# Side-chain replacements in a nanobody against a Prauserella repeat protein

The target is a putative repeat protein of the TIGR04042 family from Prauserella, possibly a single domain of it.

Target sequence: MPEVYFHVRWPDGVSRRFYSPSTVIEEHLRTGGRYRIGDFLERTRAALVVASERVAAVHGFPCGRAAATVVALDDLATDLPADAAVLVERFDR

Starting nanobody, numbered sequentially: QVQLQESGGGLVQAGGSLRLSCAASGRTSSLKRMGWFRQAPGKEREFVAAIDTSFGITKYVDSVKGRFTISRDNSKNTVYLEMNSLKPEDTAVYYCGASSGYGFRSRREEDYDYWGQGTQVTVSS

Backbone model:
Amino acid sequence: MPEVYFHVRWPDGVSRRFYSPSTVIEEHLRTGGRYRIGDFLERTRAALVVASERVAAVHGFPCGRAAATVVALDDLATDLPADAAVLVERFDR
Amino acid sequence: QVQLQESGGGLVQAGGSLRLSCAASGRTSSLKRMGWFRQAPGKEREFVAAIDTSFGITKYVDSVKGRFTISRDNSKNTVYLEMNSLKPEDTAVYYCGASSGYGFRSRREEDYDYWGQGTQVTVSS
Repeated sequence: MPEVYFHVRWPDGVSRRFYSPSTVIEEHLRTGGRYRIGDFLERTRAALVVASERVAAVHGFPCGRAAATVVALDDLATDLPADAAVLVERFDR
Repeated sequence: QVQLQESGGGLVQAGGSLRLSCAASGRTSSLKRMGWFRQAPGKEREFVAAIDTSFGITKYVDSVKGRFTISRDNSKNTVYLEMNSLKPEDTAVYYCGASSGYGFRSRREEDYDYWGQGTQVTVSS
């Protein structure tokens, strides 16, 4: 499964790079897409669960790096208001 | 379509321990995160701890780290809050909350879809 990184501009203007263990995230997020934080979290967590399940099916254990992405997203989102939005800038490998 | 029932509250002396339980019933397979909030008299409800069902990731407010442990049973329908080294400042009504989607911010009470009725914890000096 090819891993991928997604780059997201946070409301503070800072761009951050996040890991996904599979390209499933590209089915949930669109380059140039602007998402309210709740919608973004819905999409990213759903995709990371699928990605982690695929890794576990191959390796016999869950993806620790996918879990780390989930933690990072939650921590960064904690102080954002419900109407905050993020911008998906690009994907790379 | 999800009901949450807290239990395990009570009166305990400072330094003591309590274990809270939150049993979920109904359409529980949709739940993605369960957590505990607390509300002391005259204060707003504050986040205490949460656990997600997919990765088992736990989160705690800083004031309870090292003293409280959140866990869930094998069915993932019941979560527990093991509270040790209790302080008078922990006195509050403790509420169990749950979220059915992934679009939550873990510490934000407004992102939880279901709530229990609360259970009183009183810590005497």

All structures and outcomes here are computed by a structural model, so the effects are likely but unverified by measurement.

## Contacts from CDR2 and CDR3

The first variant carries K59N in CDR2 and G103R in CDR3. In the parent, the best design so far, K59 forms salt bridges with target D74 and D75, and the G103 backbone hydrogen-bonds to target E42. The pair is predicted to diminish binding sharply. Neither new residue holds a steady contact, the pose shifts, and nanobody Y102 and F104 lose their backbone bonds to the target. Lost charge pairing and crowding at 103 could both contribute.

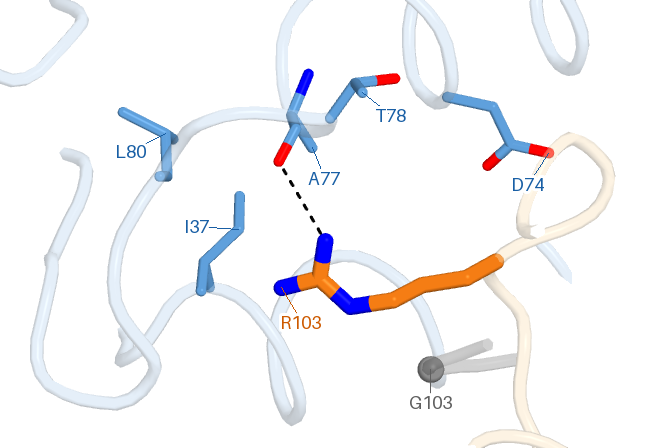
G103R near target D74, A77 and T78, with the old binder laid onto the new pose (old side chain gray, new orange, target blue). In every panel, a dashed line is a polar contact in that particular model; the discussion ignores those that don't recur across predictions.

The next variant combines R33V and Y102F. R33, in CDR1, has no steady target contact, whereas Y102 lies against target E42, R45, A46 and V49 and bonds through its backbone to E42 and R45. These replacements are predicted to boost binding, and the variant becomes the parent. F102 retains those contacts, so the hydroxyl appears dispensable, and V33 stays off the target. The contacts do not explain the gain or assign it to either replacement.

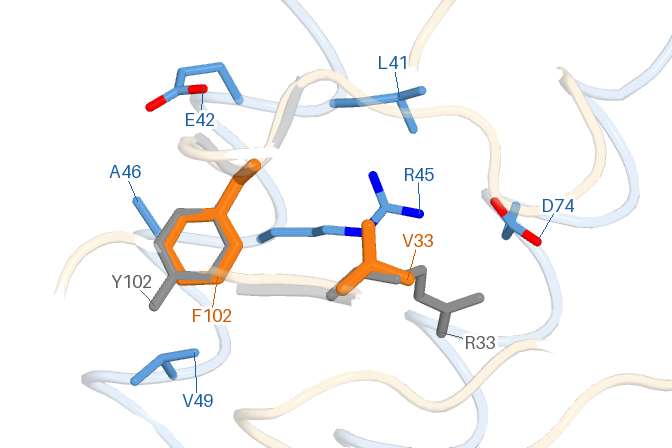
Y102F and R33V, with target E42, R45, A46 and V49.

I57F and F104N alter an isoleucine resting on target A67, V70 and V71 and a phenylalanine that packs against target R45 and bonds to it through the backbone. The combination is expected to diminish binding greatly. No reliable pose emerges, so excess bulk at 57 and loss of the ring at 104 remain only possible causes.

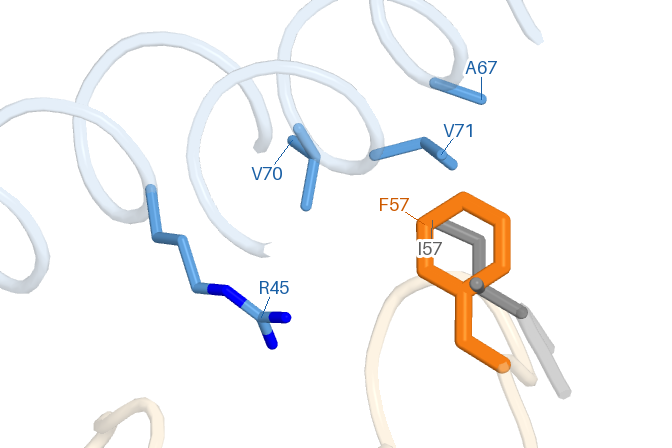
I57F with target A67, V70 and V71.

R105K comes paired with R107N. R105 touches target A77 and hydrogen-bonds to the target L80 backbone, while R107 rests on target T78. Predicted binding is much diminished. In a shifted pose, K105 bonds to the T78 backbone instead, N107 loses contact, and nanobody K59 approaches the like charge of target R45. Lysine preserves the charge but may not reproduce arginine's reach and bonding geometry.

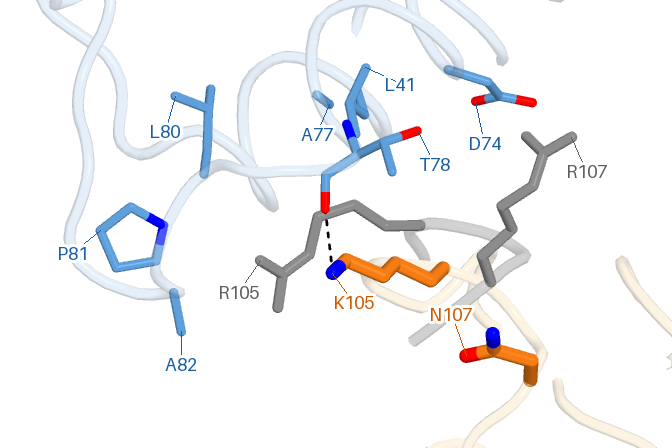
R105K and R107N with target A77, T78 and L80.

## CDR3 along target E42 to L80

G103L and R105N replace the residues that bond to target E42 and L80, respectively. Together they are predicted to diminish binding severely. L103 only grazes target R45, N105 makes no lasting contact, and the nanobody shifts, losing the backbone bonds of F102. Glycine may permit a close approach that leucine obstructs, although the change at 105 confounds this reading.

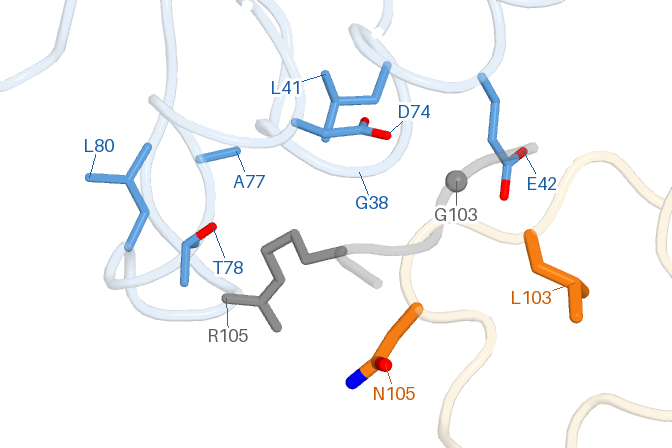
R105N and G103L with target E42, A77 and L80.

With F102G and G103V, the variant changes both the ring lying over target E42, R45, A46 and V49 and the adjacent glycine bonded to E42. The model predicts greatly diminished binding. G102 hardly meets R45, V103 has no stable partner, and nanobody S106 loses its bonds to target D74. Removing the ring and restricting the neighbouring backbone plausibly unseat the loop.

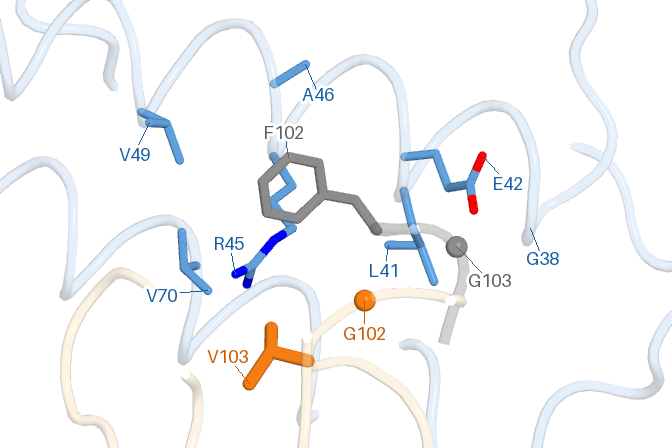
F102G and G103V with target E42, R45, A46 and V49.

G103L and F104L place leucines where the parent's backbone bonds to target E42 and R45. Here the prediction is that binding diminishes steeply. The pose moves, with L104 settling against target L41, L73, D74 and A77, while nanobody F102 loses its backbone bonds. The new hydrophobic packing apparently cannot compensate for the original alignment.

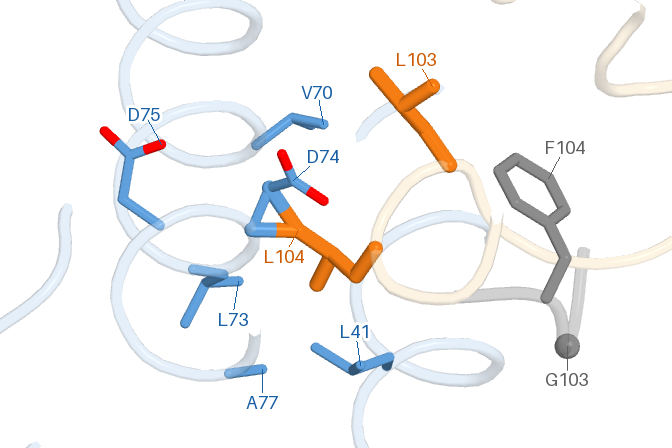
F104L and G103L with target L41, L73, D74 and A77, the old binder laid onto the new pose.

Another variant joins F104Y, at the ring against target R45, with R105N, at the arginine reaching target A77 and L80. It is predicted to diminish binding by a wide margin. Y104 lies against target L41 and A77 instead, N105 is disengaged, and nanobody S106 releases target D74. Either the added hydroxyl or the shortened side chain could rearrange this stretch.

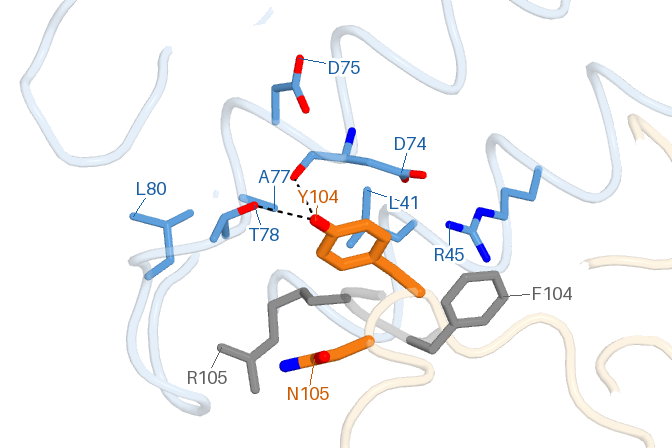
F104Y and R105N with target L41, R45, A77 and L80.

## The hydrophobic patch and the surface around target R45

F55H and I57V both fall in CDR2. F55 covers target L48, V49, S52, A66, A67 and V70, and I57 adjoins it on A67, V70 and V71. A large drop in binding is predicted. H55 keeps only L48, V49 and V70, and V57 only V71. A smaller, more polar ring probably suits this largely nonpolar patch poorly, though its effect is not isolated.

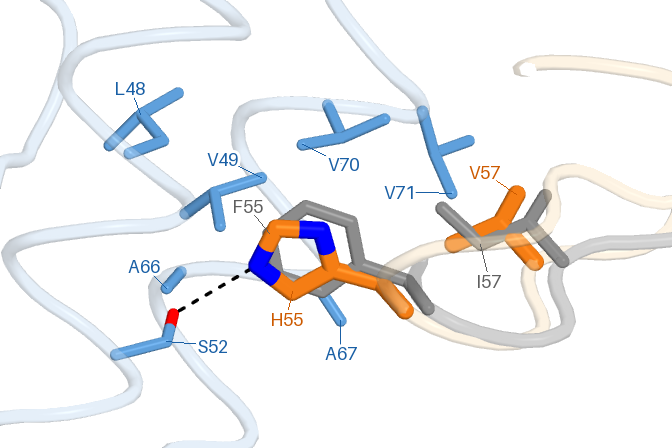
F55H and I57V with target L48, V49, A67, V70 and V71.

F102Y restores the starting tyrosine over target E42, R45, A46 and V49, while G103R replaces the glycine bonded to E42. Binding is predicted to diminish substantially. Y102 now packs only against R45, and R103 finds no steady partner despite its potential to pair with glutamate. Since tyrosine made the full set of contacts in the starting design, arginine is the likelier disturbance.

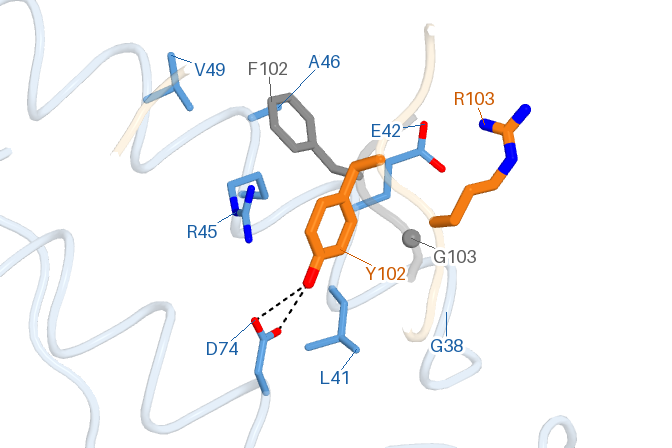
F102Y and G103R with target E42, R45, A46 and V49.

F102Y is next combined with F104L, changing both rings that lie against target R45. This pairing is expected to diminish binding strongly. Y102 keeps its packing but loses the backbone bond to R45, and L104 merely brushes target D74. Leucine may lack the flat face that lets phenylalanine lie along an arginine.

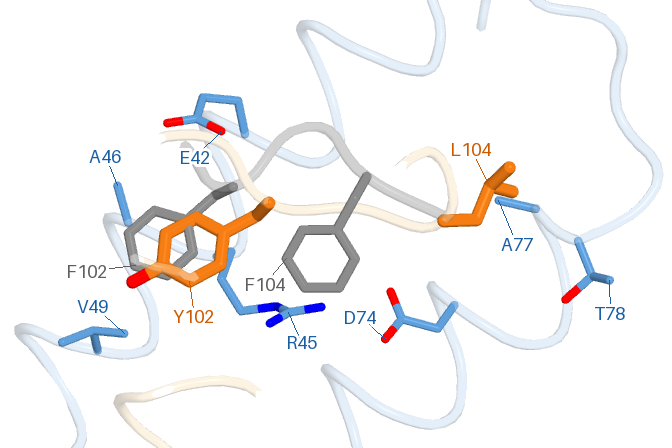
F102Y and F104L with target E42, R45, V49 and D74.

I57L and R108S alter the nanobody's packing on target A67, V70 and V71 and its hydrogen bond to the target T78 backbone. The variant is predicted to diminish binding heavily. L57 retains V70 and V71, S108 loses contact, and the shifted pose breaks the backbone bonds from nanobody F102 and F104 to target R45. Serine is probably too short to reach T78, and leucine's different branching may also matter.

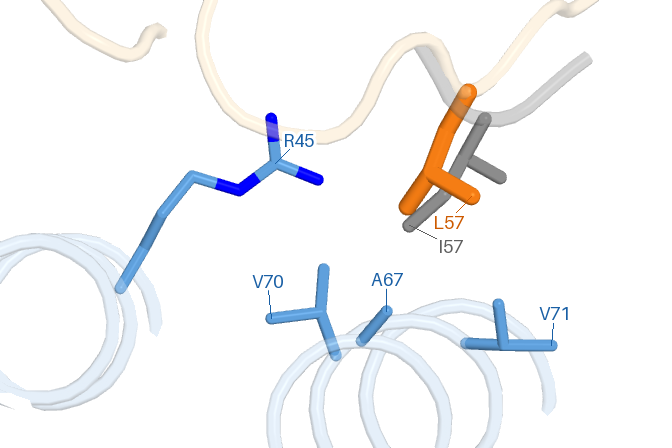
I57L with target A67, V70 and V71.

F102V and F104M exchange the rings against target R45, the first of which also covers target E42, A46 and V49, for aliphatic side chains. Computed binding diminishes markedly. V102 no longer reaches A46 or V49, M104 makes only glancing contacts, and nanobody G103 loses its bond to E42. Hydrophobicity alone thus seems insufficient for this pair of positions.

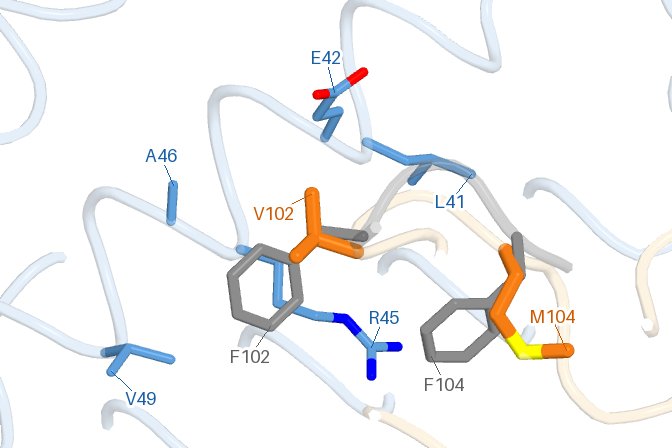
F102V and F104M with target E42, R45, A46 and V49.

## The flanks of the CDR2 and CDR3 contacts

S54G and R107N change a serine that skims target V49 and the arginine resting on target T78. They are predicted to diminish binding. G54 has no steady contact, while N107 keeps T78 and bonds to its backbone. However, nanobody K59 and S106 lose a salt bridge and a backbone bond, respectively, to target D74, and nanobody D52 approaches that like charge. A poorer fit around D74 may outweigh the new bond.

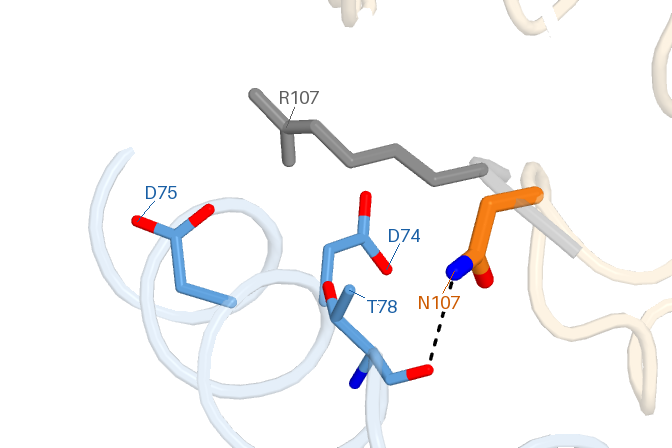
R107N with target D74, D75 and T78.

I57L accompanies F102W, altering the side chain on target A67, V70 and V71 and the ring spanning target E42, R45, A46 and V49. Their predicted effect is to diminish binding considerably. L57 loses A67, and W102 loses A46 and the backbone bond to R45. The larger indole may fit the helix less closely, but leucine could share responsibility.

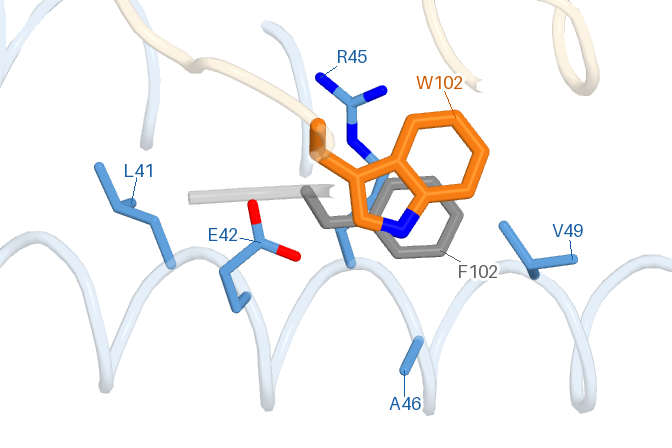
F102W with target E42, R45, A46 and V49.

S54I and G101N enlarge small residues that lightly touch target V49 and E42, respectively. The model expects binding to diminish drastically. It yields no dependable pose, so the contacts offer no explanation, although either position may have little spare room.

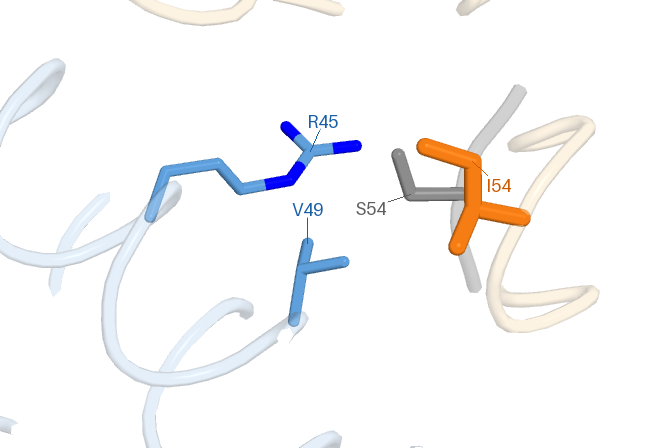
S54I with target R45 and V49.

F102Y and R105Y put tyrosines at the ring over target E42, R45, A46 and V49 and at the arginine bonded to target L80. Binding is predicted to be far weaker. Y102 packs only on E42 and R45, Y105 grazes target I37 and the L80 to A82 loop, and nanobody F104 leaves R45. A rigid ring probably cannot replace arginine's flexible reach to the backbone.

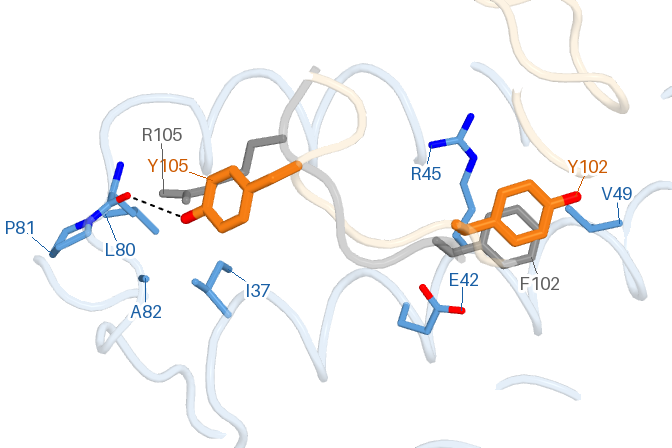
F102Y and R105Y with target E42, R45, L80 and A82.

I57T and S106E replace the isoleucine on target A67, V70 and V71 and the serine whose side chain and backbone both bond to target D74. The pair is predicted to boost binding and is carried into the new parent. T57 touches only V71, while E106 keeps the backbone bond and packs against D74 despite their like charges. Nanobody K59 gains packing on V71, and R105 on target L41. These additions may explain the gain, which neither replacement can claim alone. Because V57 also touched only V71, the earlier loss with F55H and I57V more plausibly reflects histidine.

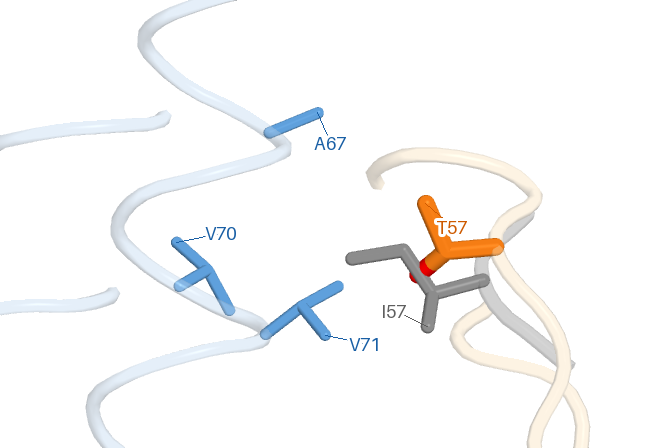
I57T with target A67, V70 and V71.

G103L and R105V change the glycine bonded to target E42 and the arginine that now touches target L41 and A77 and bonds to L80. This variant is predicted to diminish binding profoundly. No credible pose results, consistent with the losses in other variants altering either position.

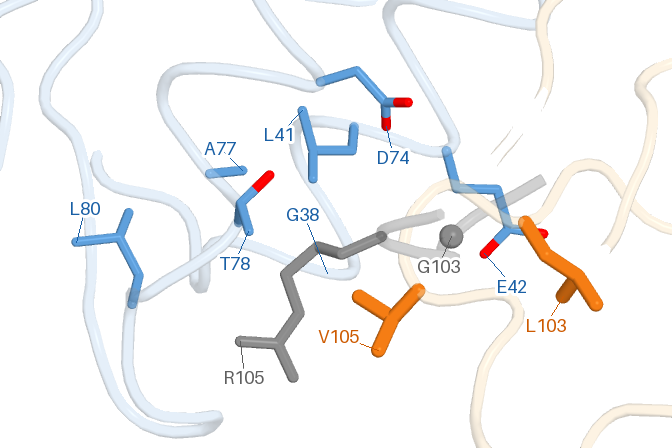
R105V and G103L with target L41, E42, A77 and L80.

## The interface as a whole

The best design carries R33V, I57T, Y102F and S106E. Its modelled interface is confident, and its predicted binding is far stronger than that of the starting nanobody.

Final sequence: QVQLQESGGGLVQAGGSLRLSCAASGRTSSLKVMGWFRQAPGKEREFVAAIDTSFGTTKYVDSVKGRFTISRDNSKNTVYLEMNSLKPEDTAVYYCGASSGFGFRERREEDYDYWGQGTQVTVSS

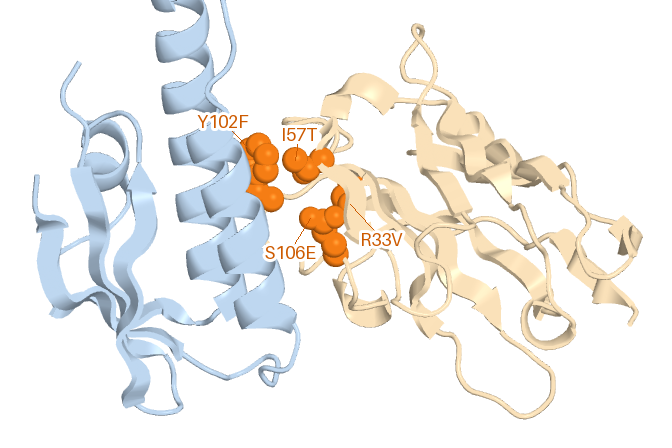
The whole final complex, target pale blue and nanobody pale orange, with side chains differing from the start as orange spheres.

The predictions favor a CDR3 backbone bonded to target E42 and R45, with phenylalanines at nanobody positions 102 and 104 and glycine between them. They also favor a hydrophobic ring at 55 on the target patch around L48, V49 and V70, whereas threonine suffices at 57. Long basic side chains suit the remaining surface: nanobody K59 and R107 pair with the target's acidic D74/D75 region, and R105 and R108 reach the backbone of target L80 and T78. Position 106 accommodates glutamate while keeping its backbone bond to D74.

Since replacements always come in pairs, these preferences are inferences. The predictions argue against side chains at 103, nonaromatic residues at 102 and 104, substitutes for R105, and enlarging 54 and 101 together. They also argue against trading the CDR3 backbone bonds for new contacts: a salt bridge from nanobody D52 to target R45 recurs, but only in variants predicted to bind much more weakly.